Interviewer: How does a nanobody grip a site made largely of greasy side chains on strands, bordered by loops? The target is an actinomycete alpha/beta hydrolase family protein, possibly just one domain.

Target: MQFISEQRLDDGVLERDFTLGETPGTLWTPDSAQPLPLILMAHNNGMSRKQDRLVARARYTAARGYAVASVDAGG

Starting nanobody: QVQLAESGGGLVQPGGSLRLSCSASGGISSILIMGWYRQAPGKQRELVASIFTGGSPYTNYADSVKGRFTISRDNVEKRVYLEMNNLKPEDTAVYYCNALAARGTYWGQGTQVTVSS

Structure prediction before any mutation:
Amino acid sequence: MQFISEQRLDDGVLERDFTLGETPGTLWTPDSAQPLPLILMAHNNGMSRKQDRLVARARYTAARGYAVASVDAGG
Amino acid sequence: QVQLAESGGGLVQPGGSLRLSCSASGGISSILIMGWYRQAPGKQRELVASIFTGGSPYTNYADSVKGRFTISRDNVEKRVYLEMNNLKPEDTAVYYCNALAARGTYWGQGTQVTVSS
């Protein structure tokens, strides 16, 4: 696993893309050195981890002190 | 700083089994995903299996190992295990433990697995 992109968003949330083999994933975190509880965010079949509705939920959750992860598992 | 240590590699006959173990130490509370990669000589390093450390233990497997390998975790000890069954010569590789944490990614030194008839 490695981070392949990084962007700090307007609300201070850090958005980083990573890969699990060929499976794309994204991690949203507050910019904090403290340990963070992890939430795995599921999405419906046929949806992307990058759809606006899912990203907004991930950012809202991350801003409240969580590490939020999502992966685009095929199927 | 997270440090990873692999163990359990070795030589085994085709059809045999091995269990790899990976221990994490240091800033382990920041680890989000742990997993195993492997690299055979002359090939690119590839994902074997991964597991999330929080919430439901969501797992991901390479197609070539599904049904034969099982990843599991001990969240208290921050260890992951790879049970490898029905091993084939094409499973021969160096197996690396890997962790994705909020601050970065970390790799172990690797453990050799050799499946030879």

Designer: It has to cover hydrophobic groups while finding partners for any polar atoms it buries. All structures and binding changes here are computed, not measured. Numbering is sequential along each chain, with no antibody scheme. Each mutant is compared with the parent, the best design so far.

Interviewer: Is S29I/I33V, in CDR1, a gain or a loss?

Designer: Seemingly a large loss. In the parent, S29 rests on target P35, and I33 on target M1 and F18. The mutant has no reliable pose. Valine may leave a gap, or isoleucine may crowd P35.

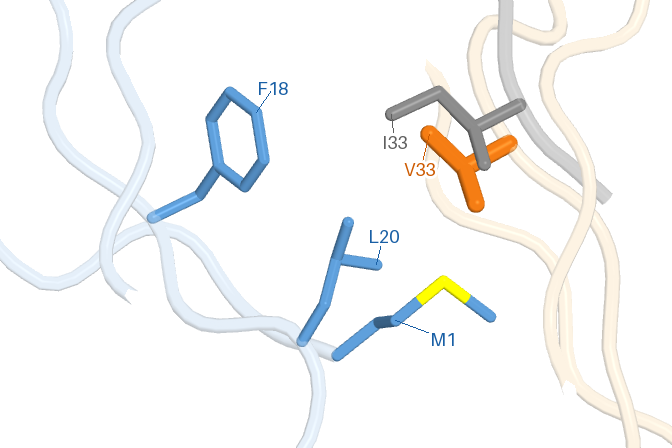
I33V beside target M1, F18 and L20, with the old side chain gray, the new one orange and target residues blue. Throughout, dashed lines are the polar contacts of just the one model drawn; the text counts only contacts that most of the models share.

Interviewer: Is the effect of G55S/N98S positive, negative or null?

Designer: Negative, by prediction. CDR2's G55 only grazes target L38, but CDR3's N98 lies against target M1 and hydrogen-bonds to its backbone. The mutant's placement is uncertain. Serine may be too short for that bond, though either substitution could be responsible.

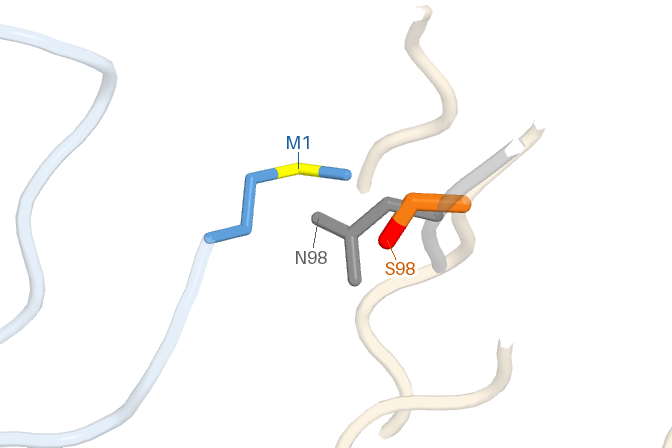
N98S beside target M1.

Interviewer: Is N98W likely to make the binder stickier?

Designer: No, likely far less sticky. No convincing complex forms. Tryptophan removes the amide that bonds to target M1 and probably needs more room than exists there.

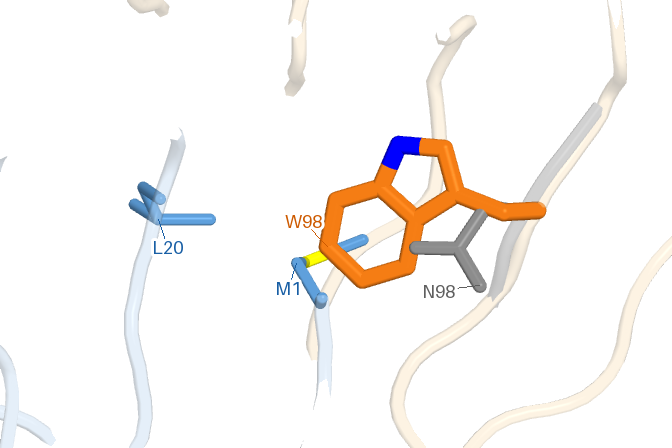
N98W laid onto the parent's pose, with target M1 and L20.

Interviewer: Rate S50R/R103K.

Designer: Very harmful, most likely. CDR2's S50 sits against target L20, while CDR3's R103 brushes target R16 and A33. The mutant finds no dependable pose. I suspect the long, charged arginine beside a leucine more than the conservative lysine.

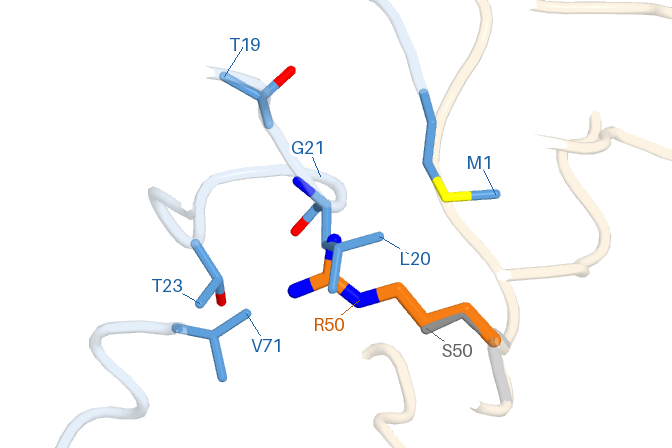
S50R laid onto the parent's pose, with target residues including M1, L20 and G21.

Interviewer: Would you expect G55F/Y58N, in CDR2, to loosen the hold?

Designer: No, the model tightens it, so this becomes the parent. F55 hardly touches target L38, like the glycine before it. N58 keeps tyrosine's contact with target L40 but loses V71. Binder F52 trades target A69 for L20, and binder T105 gains target M1. These shifts don't clearly explain the gain.

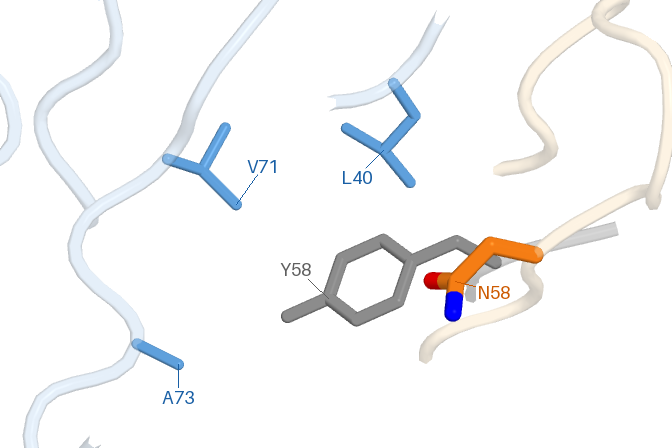
Y58N with target L40, V71 and A73.

Interviewer: Should I expect G54N/L100F to boost binding?

Designer: No, expect a steep decline. CDR2's G54 skims target L38, and CDR3's L100 nestles among target M1, F3 and F18. The mutant cannot be placed with confidence. Phenylalanine may overfill that cluster, or the loop may need glycine's flexibility.

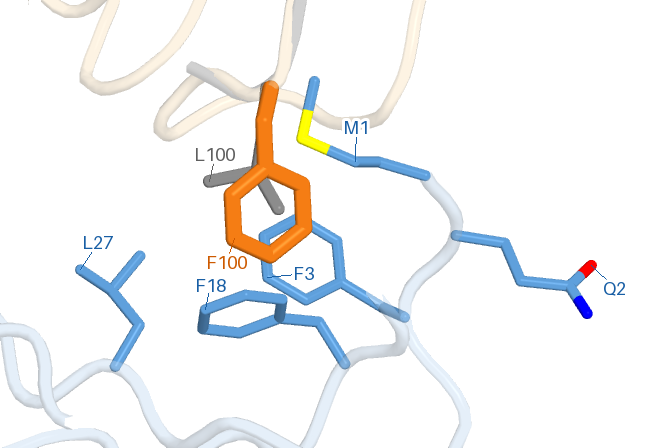
L100F laid onto the parent's pose, with target residues including M1, F3 and F18.

Interviewer: Gain or loss for G35D/L100T?

Designer: Seemingly a heavy loss. CDR1's G35 lies just within reach of target M1, and the mutant has no settled pose. Aspartate could bury a charge there, while threonine offers the M1, F3 and F18 cluster less hydrophobic surface than leucine.

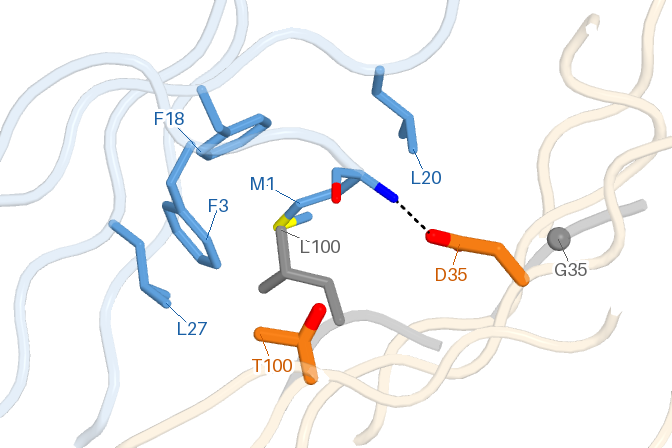
G35D/L100T with target residues including M1, F3 and F18.

Interviewer: What is the effect of G54F on affinity?

Designer: Negative, in the model. Where glycine scarcely met target L38, phenylalanine presses on L38 and L40, but the pose shifts. Binder L32 gains target F3 and F18 while losing A67, and binder I33 gains target L20. In the framework, L47 leaves target L20 and Y37 loses a hydrogen bond to target G21's backbone. The new packing apparently doesn't repay the displacement.

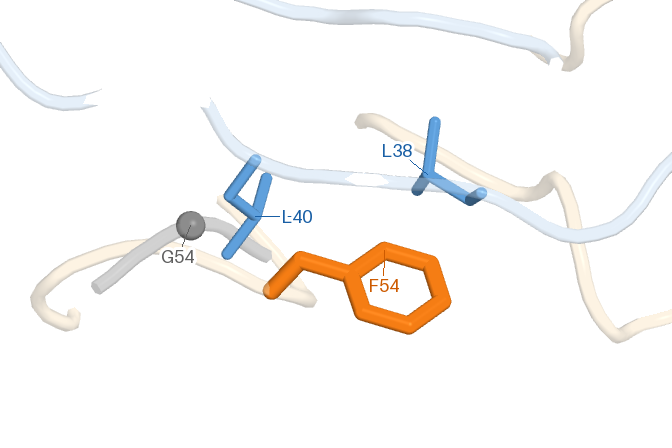
G54F with target L38 and L40, the parent laid onto the new pose.

Interviewer: Does G104F make it stickier?

Designer: No, likely much less sticky. This CDR3 glycine makes only glancing contact with target F3, and the mutant docks unconvincingly. The ring may clash, or the loop may need a backbone shape that favors glycine.

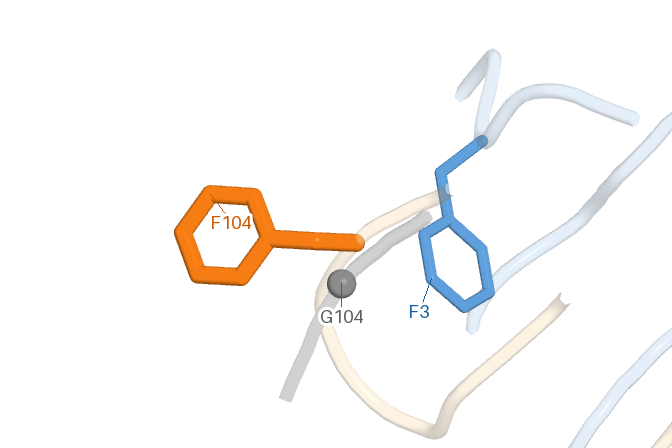
G104F laid onto the parent's pose, with target F3.

Interviewer: How would you rate L32E?

Designer: Severely harmful, most likely. CDR1's L32 lies against target L27, L38 and A67, and with glutamate no trustworthy pose remains. Stripping water from a carboxylate to set it among hydrocarbons is probably too costly.

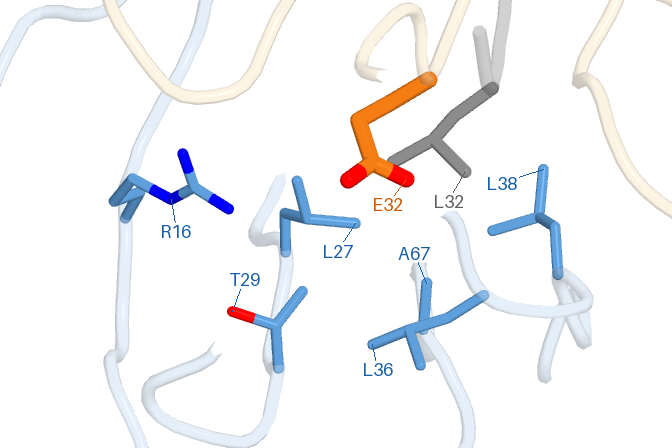
L32E with target residues including L27, L38 and A67.

Interviewer: Would G35L loosen the hold?

Designer: Yes, it is predicted to loosen greatly. Glycine's faint contact with target M1 gives way to an unresolved pose. Leucine suits methionine chemically, so I infer a lack of space, which would also fit the aspartate mutant.

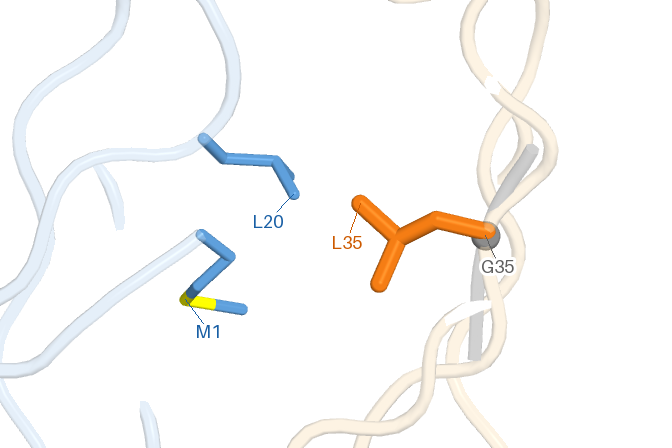
G35L with target M1 and L20.

Interviewer: Should G35Y/L100E boost binding?

Designer: No, expect a sharp decline. Again no pose is credible. Tyrosine adds bulk near target M1, and glutamate puts charge where leucine met M1, F3 and F18. Either might suffice.

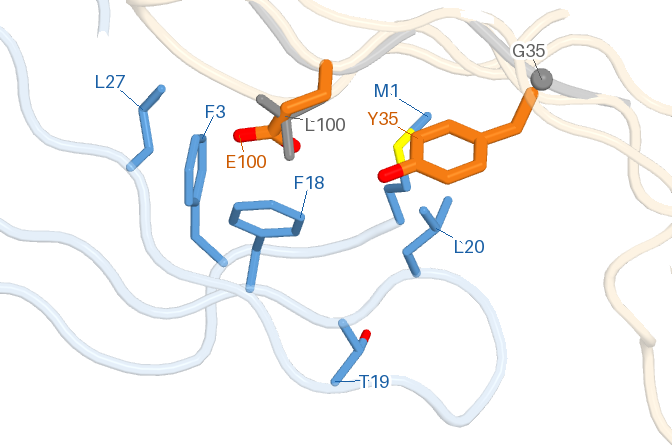
G35Y/L100E laid onto the parent's pose, with target residues including M1, F3 and F18.

Interviewer: Is S30W/F52M a gain or a loss?

Designer: Seemingly a major loss. CDR1's S30 touches target P35 and L36 and hydrogen-bonds to L36's backbone. CDR2's F52 covers target L20, L38 and L40. The mutant's position is undefined. Tryptophan may disrupt that bond, and flexible methionine may replace a flat ring poorly.

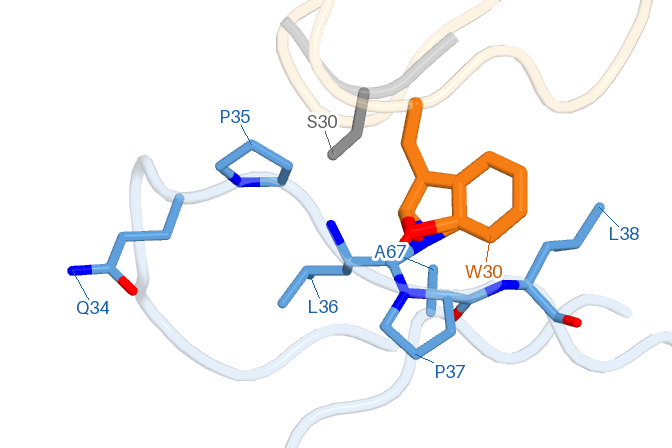
S30W with target residues including P35, L36 and L38.

Interviewer: Is A102Q positive, negative or null?

Designer: Positive, by prediction, and it becomes the parent. This CDR3 alanine bonds through its backbone to target R16. Glutamine keeps that bond, adds hydrogen bonds to the backbone of target Q34 and L36, and lies against P35 and L36. Its length and amide seem well matched to that loop.

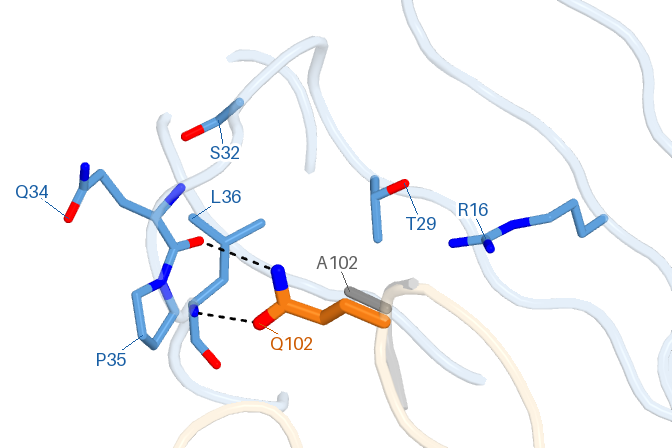
A102Q with target residues including R16, Q34, P35 and L36.

Interviewer: Is S50P/S56E, in CDR2, likely to be stickier?

Designer: Yes, likely stickier, and both substitutions carry forward. Proline keeps serine's contact with target L20, and neither residue at 56 touches the target consistently. Binder F55 now settles on target L38 and L40, and binder Y37 on target M1, while binder F52 leaves L20 and N58 leaves L40. Compact, nonpolar proline may suit L20 better than arginine did, but its share of the gain is unknown.

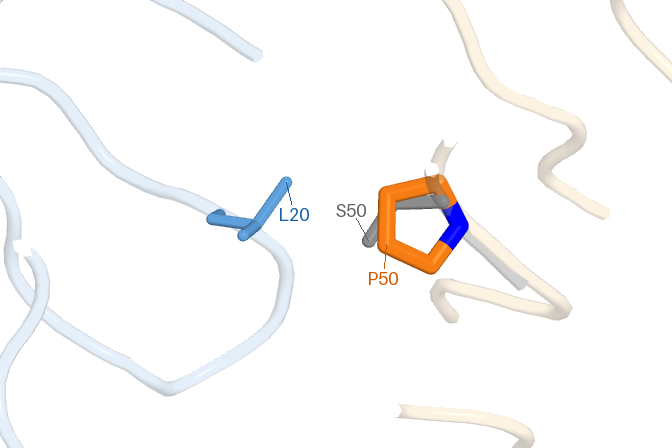
S50P with target L20.

Interviewer: Rate F55G/R103G.

Designer: Harmful, most likely. F55 covers target L38 and L40, R103 just reaches target R16, and neither glycine keeps a steady contact. Uncovering the leucines is the plausible cost, though two glycines could also slacken the loops.

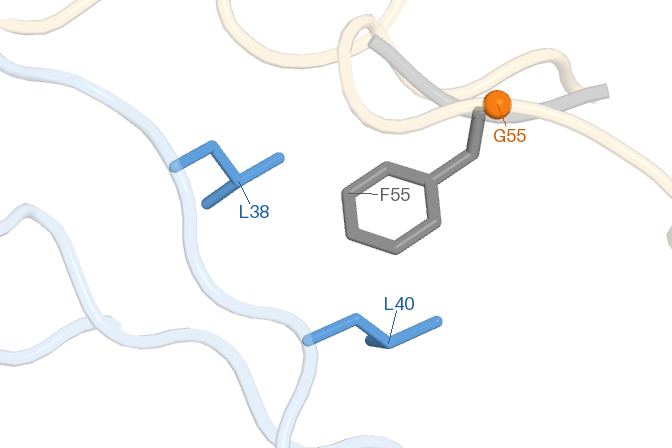
F55G with target L38 and L40.

Interviewer: Which design is best overall?

Designer: The one carrying S50P/G55F/S56E/Y58N/A102Q. It is predicted to bind far better than the start, with a confidently modelled interface.

Final nanobody: QVQLAESGGGLVQPGGSLRLSCSASGGISSILIMGWYRQAPGKQRELVAPIFTGFEPNTNYADSVKGRFTISRDNVEKRVYLEMNNLKPEDTAVYYCNALAQRGTYWGQGTQVTVSS

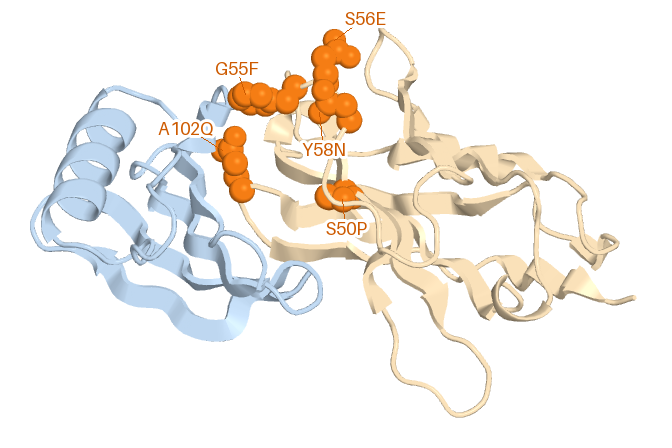
The final complex, target pale blue and binder pale orange, with side chains that differ from the start as orange spheres.

Interviewer: What does this target want from a binder?

Designer: The predictions favor hydrophobic cover anchored by hydrogen bonds to the target's backbone. Binder L32 meets target L27, L38 and A67. Binder I33 and L100 share target M1 and F18, L47 and P50 meet target L20, and the rings of F52 and F55 cover target L38 and L40. For polar anchors, they favor binder Y37 and N98 at target M1, and Q102 reaching the loop from Q34 to L36.

They disfavor charge at binder position 32, and bulk at 98 or in place of the glycines at 35, 54 and 104. Keeping L100 and avoiding arginine at 50 also look prudent, though that evidence comes only from paired substitutions.